The target was a bacterial bAvd-like domain-containing protein.

Target sequence: MNNDFTQNLPIVQRIYGFYKTFHSYLGKFPKSEKYTLGQTIESNTLKMLEEILLVGNSSIDPSLKKDKLILASSKLDLIKLLIRLSYDIKAIDQKGYIALEEMLQEIGKMLGGWIRSIKV

Starting nanobody, numbered sequentially along the chain: QVQLVESGGGLVQAGGSLRLSCAASGYDLGKDMVGWFRQAPGKEREGVAAMFPLIGLTLYADSVKGRFTISRDKGKNTVYLQMDSLKPEDTATYYCAADVDGSGRIESLQWGQGTQVTVSS

Predicted complex (target, then binder):
């Protein structure tokens, strides 16, 4: 018997943790990347979080819920790409990249599981 | 050493109210996620309500929305669960849990020992 809180809380907690960890690295970004690449990562993380919260806090049609979770997953894919780019241009070091990538992979597993659990 | 201690459980008639308290020592409940979970006999533990104090976010399970309210007293380092319009199906052991290590992992939460809530019809 799955309820949305069981799926919602772990994902929100992991996204919140990712944001906090990334924000600590953003303080060290070169100025040229901080307000472009860095801000884009933060903005898309907050947009992904907003989509998750909307799904978890409202009684919406399962098909629409699944569509919004797929949209959140697409933002996660963009964030993964931008974190890799941040490493490639040396805005974050290898330690930061590995830590952030592990968090994003775990969020992806949770989103994938949630999407698969929705019966339409 | 971090300790979470729940209190305020008891026996109450359907339609009644209870307020649970979770007091923390060795950890500031205002830092990361803190929440309430419950487990009825023969059931899996389920989330009830959670708070992310630094961003002012609260989350509720659909089964308790509009009836339960999570809140925090900063001065007492205590989190509350106000439970109104109680139903027999709310009968469970209620646990406080906090993300003490800030990892964002459910499996690494610090748990209290629980307080029993029994709702009679």
């Amino acid at each position: 018997m799955n309820n949305d809180f069981t799926q919602n809380l772990p994902i929100v907690q992991r996204i919140y943790g990712f944001y906090k960890t990334f924000h600590s690295y953003l303080g060290k970004f070169p100025k040229s990347e901080k307000y472009t690449l860095g801000q884009t990562i933060e903005s898309n993380t907050l947009k992904m979080l907003e989509e998750i919260l909307l799904v978890g806090n409202s009684s919406i049609d399962p098909s629409l819920k699944k569509d919004k979770l797929i949209l959140a997953s697409s933002k996660l894919d963009l964030i993964k790409l931008l974190i890799r780019l941040s490493y490639d241009i040396k805005a974050i070091d290898q330690k930061g990249y590995i830590a952030l990538e592990e968090m994003l992979q775990e969020i992806g597993k949770m989103l994938g599981g949630w999407i698969r659990s929705i019966k339409v | 050493q971090v300790q979470l201690v729940e209190s305020g459980g008891g026996l109450v008639q359907a339609g009644g109210s209870l307020r649970l308290s979770c007091a923390a020592s060795g950890y500031d409940l205002g830092k990361d996620m803190v929440g309430w979970f419950r487990q009825a006999p023969g059931k899996e533990r389920e989330g009830v309500a959670a708070m992310f104090p630094l961003i002012g976010l609260t989350l509720y399970a659909d089964s308790v929305k509009g009836r339960f309210t999570i809140s925090r007293d900063k001065g007492k380092n205590t989190v509350y669960l106000q439970m109104d319009s109680l139903k027999p199906e709310d009968t469970a052991t209620y646990y406080c849990a906090a993300d003490v290590d800030g990892s964002g992992r459910i499996e690494s939460l610090q748990w209290g020992q629980g307080t029993q809530v029994t709702v009679s019809s």

All structures and binding effects described here were predicted by computation, and none was measured in an experiment.

## Mutant 1: G104P and R105L

G104P and R105L, both in CDR3, made the modelled interaction much weaker, and the starting design remained the incumbent. Binder G104 had formed a backbone hydrogen bond with target R14, while R105 sat near that like charge but made a salt bridge with target E106. The mutant could not be placed reliably. Proline may have distorted the loop, and leucine could not supply the salt bridge.

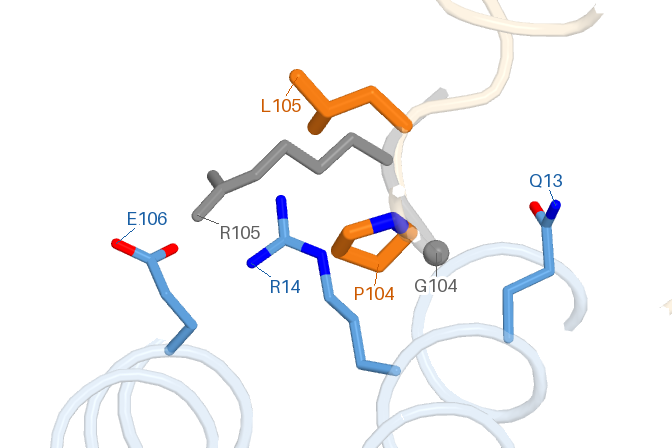
G104P and R105L beside target Q13, R14 and E106, with old side chains in gray, new ones in orange and target residues in blue. Throughout, dashed lines are the polar contacts of just the one model drawn; only those that persist from model to model count as bonds in the text.

## Mutant 2: L54Y and E107F

With L54Y in CDR2 and E107F in CDR3, predicted affinity increased, and both edits were carried forward. Binder L54 had only grazed target Y16, whereas Y54 made a backbone hydrogen bond to it and lay against Y16, Y19, K20 and H23. Binder F107 traded a marginal contact with target R14 for packing on L9, P10 and Q13. The backbone bond to target R14 also passed from binder G104 to R105. Either aromatic ring may have helped by burying more surface.

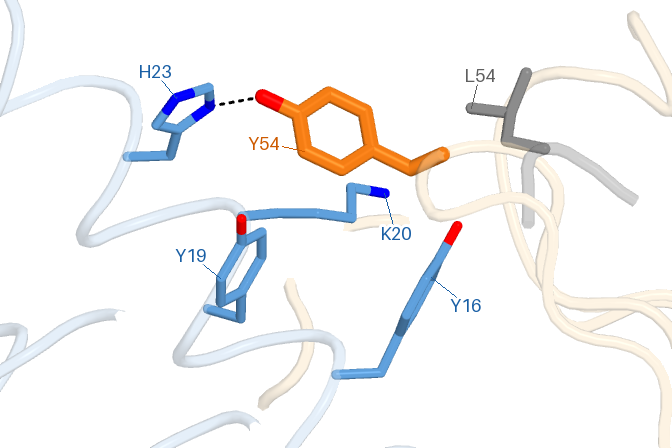
L54Y with target Y16, Y19, K20 and H23.

## Mutant 3: R105L and F107E

R105L with F107E brought a large predicted loss. In the incumbent, R105 had a backbone hydrogen bond to target R14, a salt bridge with E102 and packing against A99 and M103, while binder F107 covered target L9, P10 and Q13. No dependable binding mode emerged. Both mutants containing R105L ended this way, which cast suspicion on the leucine without isolating it.

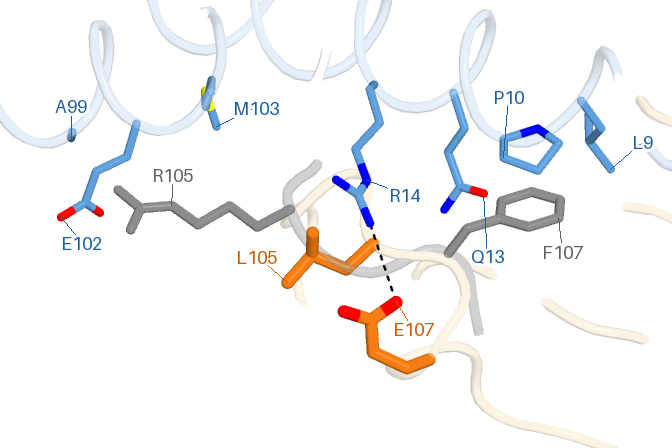
R105L and F107E among target L9, P10, Q13, R14, A99, E102 and M103.

## Mutant 4: K31P and R105D

The pairing of K31P in CDR1 with R105D was expected to hurt and was not kept. Binder D105 formed a salt bridge with target R14 in place of the arginine's wider contacts, and the backbone bond from binder position 31 moved from target K20 to Y16. Binder M33 and I106 gained packing, but F107 lost its hold on target L9, P10 and Q13. The new charge pair apparently did not cover these losses.

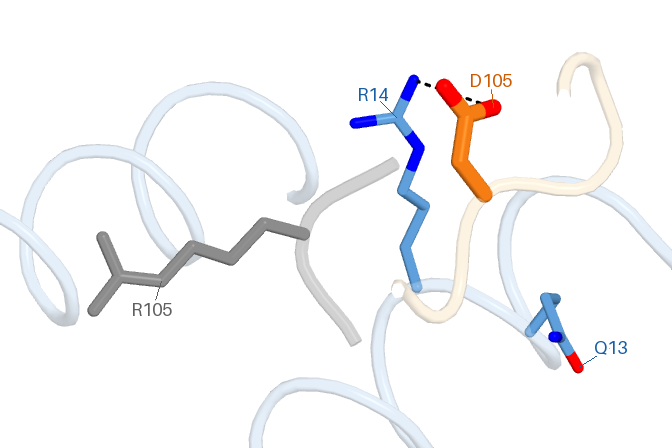
R105D near target Q13 and R14, with the old binder laid onto the new pose.

## Mutant 5: M33I and Y54L

Predicted affinity decreased sharply with M33I and Y54L, so the incumbent stood. Binder M33 had only brushed target Y16, while Y54 had rested on Y16, Y19, K20 and H23. The mutant gave no trustworthy complex to inspect. Since leucine 54 had been compatible with the starting pose, the β-branched isoleucine was a plausible culprit, though the slight contact at 33 did not explain so large a drop.

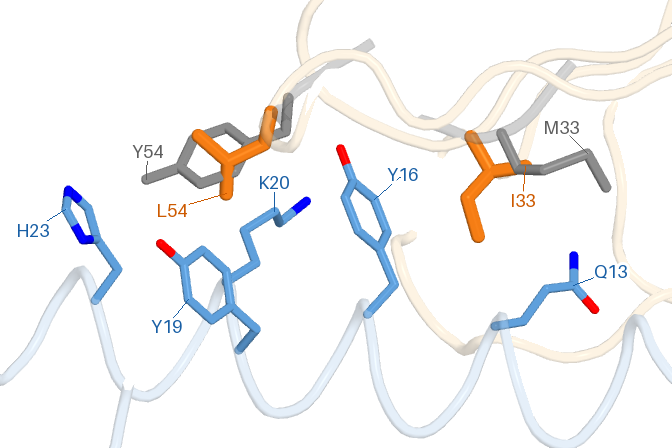
Y54L and M33I with target Q13, Y16, Y19, K20 and H23.

## Mutant 6: G104Q and F107S

G104Q and F107S weakened the modelled interaction. Binder Q104 gained a backbone hydrogen bond to target R14 and packed against G17, where glycine had made little contact. S107, however, kept none of the phenylalanine's packing, and binder R105 lost its backbone bond to target R14 and switched its salt bridge from E102 to E106. Serine was probably too short to offer anything in place of the ring.

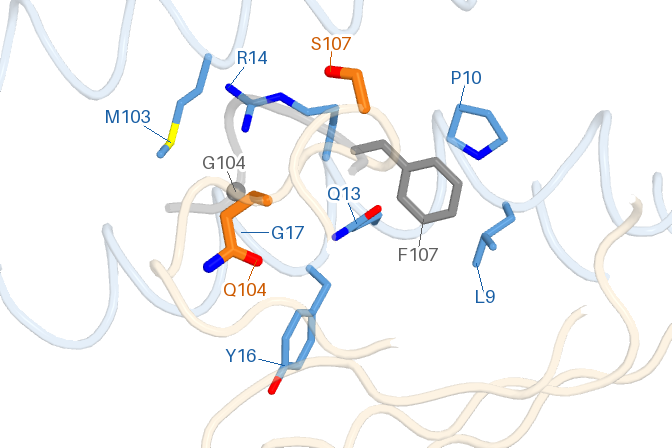
G104Q and F107S beside target L9, P10, Q13, R14 and G17.

## Mutant 7: K31D and Y54L

K31D with Y54L produced a large predicted gain, and this mutant became the incumbent. Binder D31 made a backbone hydrogen bond to target Y16 instead of K20, and L54 kept all the contacts of the tyrosine. Elsewhere, binder M33 gained packing on target L9 and Y16, and binder I55 on target L46. Replacing a positive charge with a negative one near target K20 may have let the loops settle more closely, but the two edits' shares could not be separated.

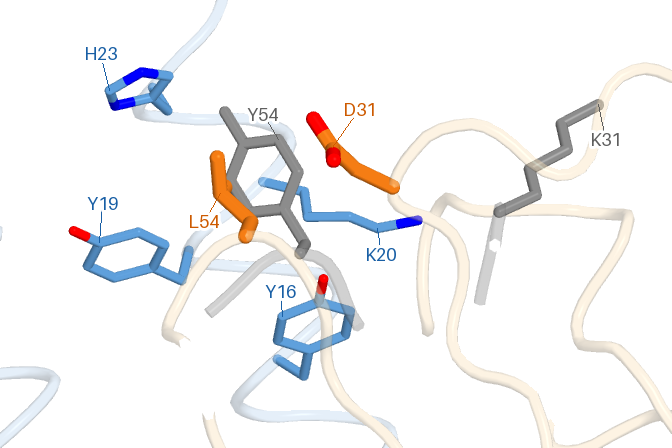
Y54L and K31D against target Y16, Y19, K20 and H23.

## Mutant 8: F52I and F107L

F52I in CDR2 and F107L were expected to hurt badly. Binder F52 had sat against target V12 and Y16, and F107 against target L9, P10 and Q13. With both rings gone, the binder's placement became uncertain. The replacements were still hydrophobic, suggesting that size and shape mattered at one or both sites.

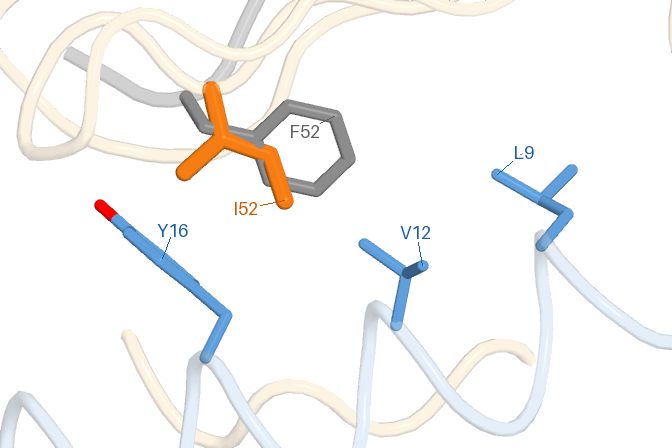
F52I with target L9, V12 and Y16.

## Mutant 9: D31W and S103Y

Introducing D31W and S103Y decreased predicted affinity. Binder W31 retained the backbone bond to target Y16 and packed on K20. In CDR3, S103 had lightly touched target G17, F18, T21 and M103, whereas Y103 leaned on target K95. The added packing did not account for the loss, though giving up the negative charge near target K20 might have contributed.

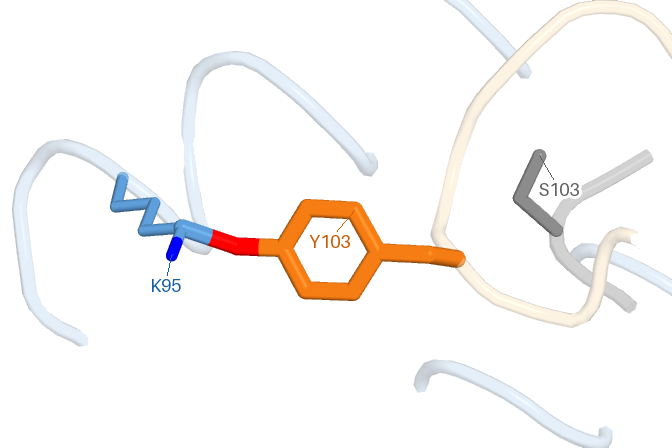
S103Y and target K95, with the old binder superimposed on the new pose.

## Mutant 10: D31E and L57W

The modelled interaction got much weaker with D31E and L57W. Binder E31 preserved both the charge and the backbone bond to target Y16. In CDR2, W57 reached target L49 and E50 as well as L53, the leucine's partner. These contacts gave no clear cause. The bulky indole or the longer acid may have fitted poorly despite the wider footprint.

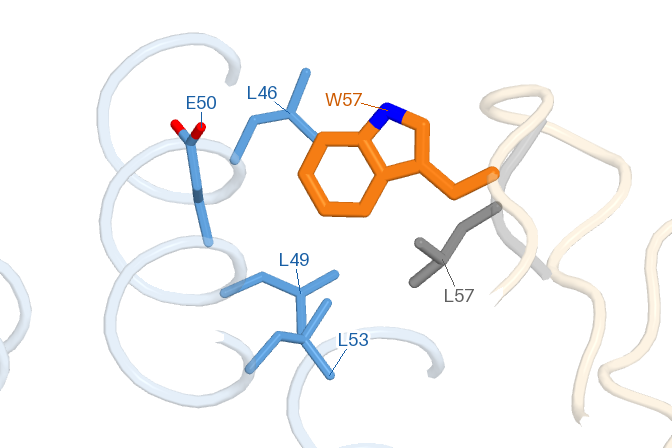
L57W beside target L46, L49, E50 and L53.

## Mutant 11: R105W and F107Q

R105W and F107Q led to a predicted loss, leaving mutant 7 as the incumbent. Binder W105 lay against target R14 but lacked the arginine's backbone bond to it and its packing on target M103. Q107 found no lasting partner. As with serine, a neutral polar residue at 107 seemed to surrender the packing on target L9, P10 and Q13 for nothing in return.

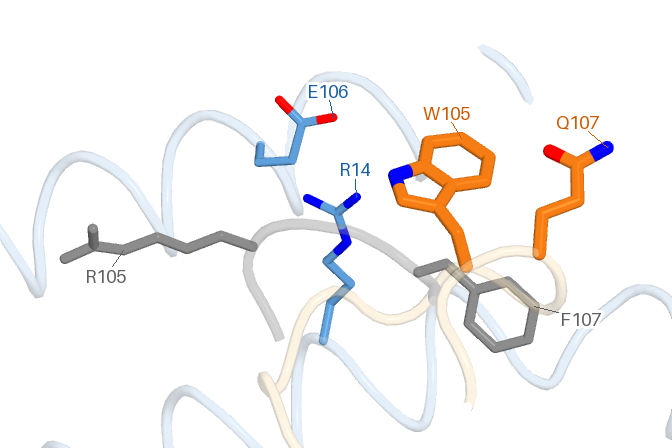
R105W and F107Q near target R14 and E106, with the old binder laid onto the new pose.

## Mutant 12: G104N and F107E

G104N and F107E strengthened the modelled interaction, and both entered the incumbent. Binder N104 made a backbone hydrogen bond to target R14 and packed on G17, residues that glycine had only skimmed. E107 exchanged the ring's packing for a salt bridge with target R14. Binder R105 also gained packing on that arginine, and I106 on target L9 and Q13.

Unlike serine or glutamine, glutamate supplied a charge pair, while I106 appeared to take over some of the vacated surface. F107E had also been part of the large predicted loss in mutant 3, so the accompanying residues evidently mattered.

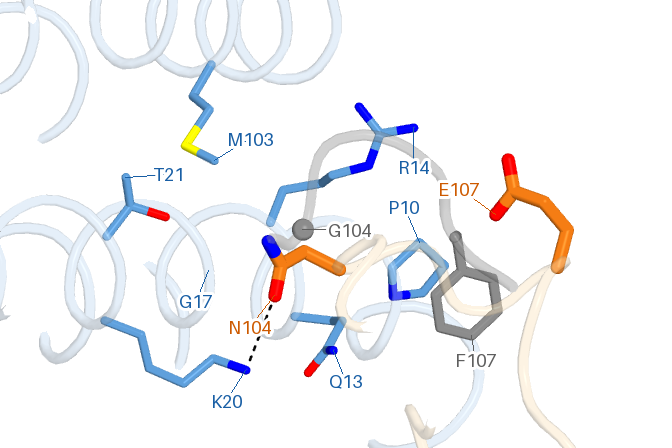
G104N and F107E among target P10, Q13, R14, G17, K20, T21 and M103.

## Mutant 13: F52I and I55E

Predicted affinity decreased steeply with the CDR2 edits F52I and I55E. Binder F52 had covered target L9, V12 and Y16, and I55 had nestled against target Y16, Y19 and L46. No reliable pose was found, as with the earlier F52I mutant. Losing the ring and bringing a carboxylate onto a largely nonpolar patch could each have been costly.

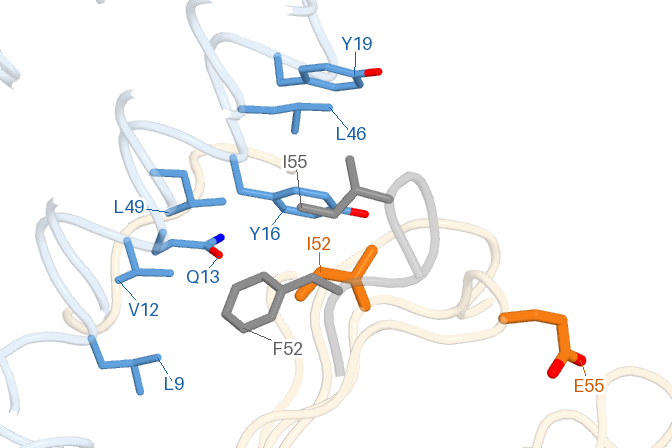
F52I and I55E laid onto the earlier design's pose, with target L9, V12, Y16, Y19 and L46.

## Mutant 14: D32Y and P53F

Combining D32Y in CDR1 with P53F in CDR2 gave a large predicted loss. Binder D32 had formed a salt bridge with target K20, whereas P53 had scarcely met target Y16. The mutant's position on the target was unresolved. Tyrosine could not maintain the charge pair, and replacing proline may have changed the loop that presented binder F52, L54 and I55.

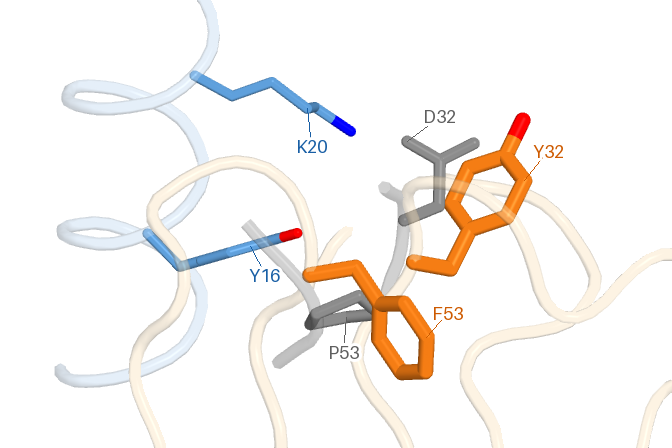
D32Y and P53F next to target Y16 and K20.

## Mutant 15: D31V and N104R

D31V and N104R were expected to hurt severely. Binder D31 and N104 had made backbone hydrogen bonds to target Y16 and R14 respectively, and the mutant yielded no convincing complex. Charge offered a possible explanation, since one edit removed an acid near target K20 and the other put a long, positive side chain beside target R14.

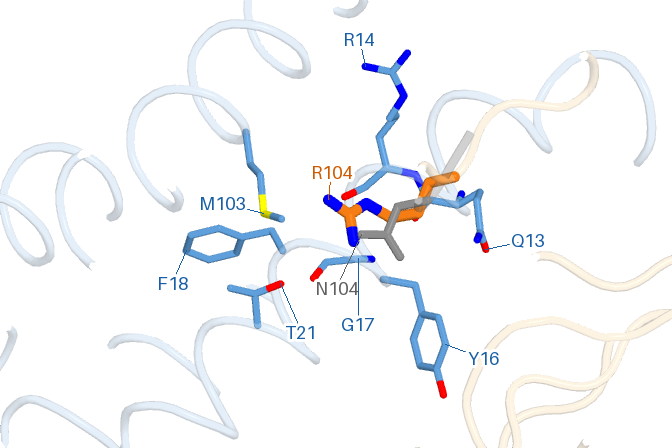
N104R laid onto the earlier design's pose, with target Q13, R14, G17, F18, T21 and M103.

## Mutant 16: F52M and I55Y

F52M with I55Y left the modelled interaction far weaker. The incumbent's F52 and I55 had shared target Y16, with the former also on L9 and V12 and the latter on Y19 and L46. The new contacts could not be established. Flexible methionine may have been a poor substitute for a flat ring, or tyrosine too large for the isoleucine's site.

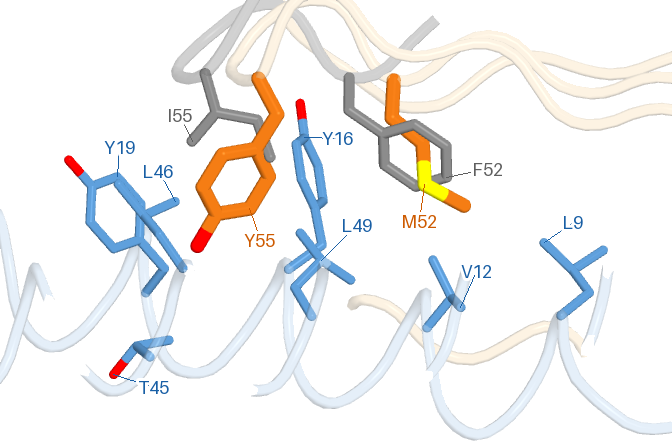
I55Y and F52M among target L9, V12, Y16, Y19, T45, L46 and L49.

## Mutant 17: N104R and I106L

With N104R and I106L, predicted affinity decreased greatly, and neither edit was kept. Binder R104 retained the backbone bond to target R14 but packed on R14 and M103 instead of G17. L106 held only target L9, where isoleucine had also reached P10 and Q13. Binder M33 lost its packing on target Q13, as did R105 on target R14. Charge repulsion would fit both N104R mutants, although the thinner packing may also have mattered here.

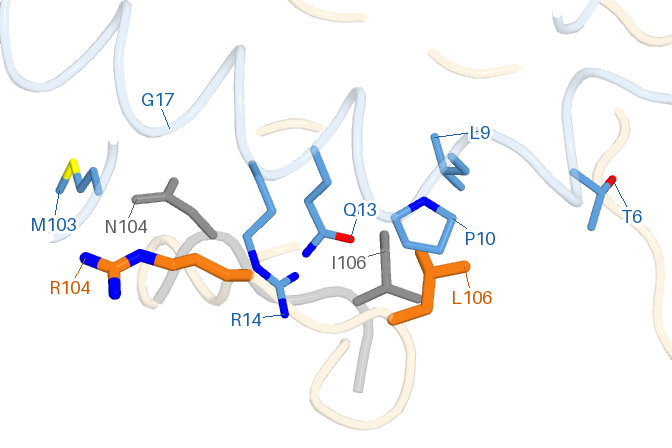
N104R and I106L with target T6, L9, P10, Q13, R14, G17 and M103.

## The resulting design and what the predictions favored

The best design was mutant 12, which differed from the start by K31D and G104N and showed a large predicted gain over it. Positions 54 and 107 had both returned to their original residues.

Final sequence: QVQLVESGGGLVQAGGSLRLSCAASGYDLGDDMVGWFRQAPGKEREGVAAMFPLIGLTLYADSVKGRFTISRDKGKNTVYLQMDSLKPEDTATYYCAADVDGSNRIESLQWGQGTQVTVSS

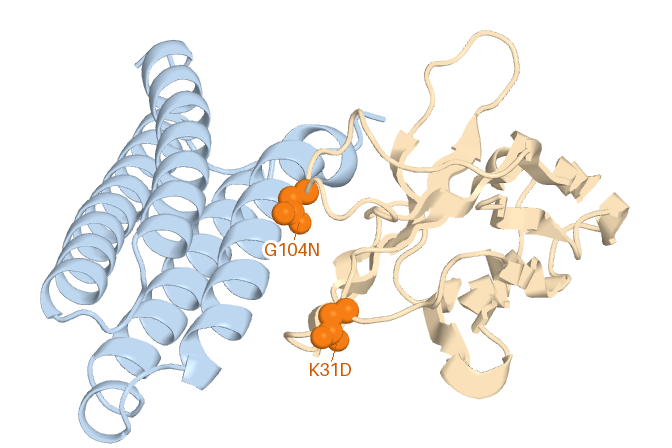
The whole final complex, with the target in pale blue, the binder in pale orange and side chains that differ from the start as orange spheres.

The predictions favored a closely fitted hydrophobic surface against the target's helices. Binder position 52 suited an aromatic ring over target L9, V12 and Y16, with aliphatic L54 and I55 around target Y16 and Y19, although tyrosine was also accommodated at 54. Binder M33, F37 and I106 gathered on target L9, while A50, L57 and L59 covered the patch formed by target F5 and L53.

Around this surface, the models preferred acids near the target's positive charges: binder D31 and D32 near target K20, and E107 against target R14. Phenylalanine offered packing as an alternative at 107. Binder D99 hydrogen-bonded to target Q13, and a compact, neutral N104 suited the site by target R14 and G17. Arginine remained the favored residue at binder 105 despite the nearby like charge.

Because edits came in pairs, the cautions about single positions were inferences. The predictions argued against replacing binder F52 or R105, disturbing D32 and P53 together, and placing proline or arginine at 104, an acid or a ring at 55, tryptophan at 57, or serine, glutamine or leucine at 107. They favored matched shape and charge over bulk that merely touched more of the target.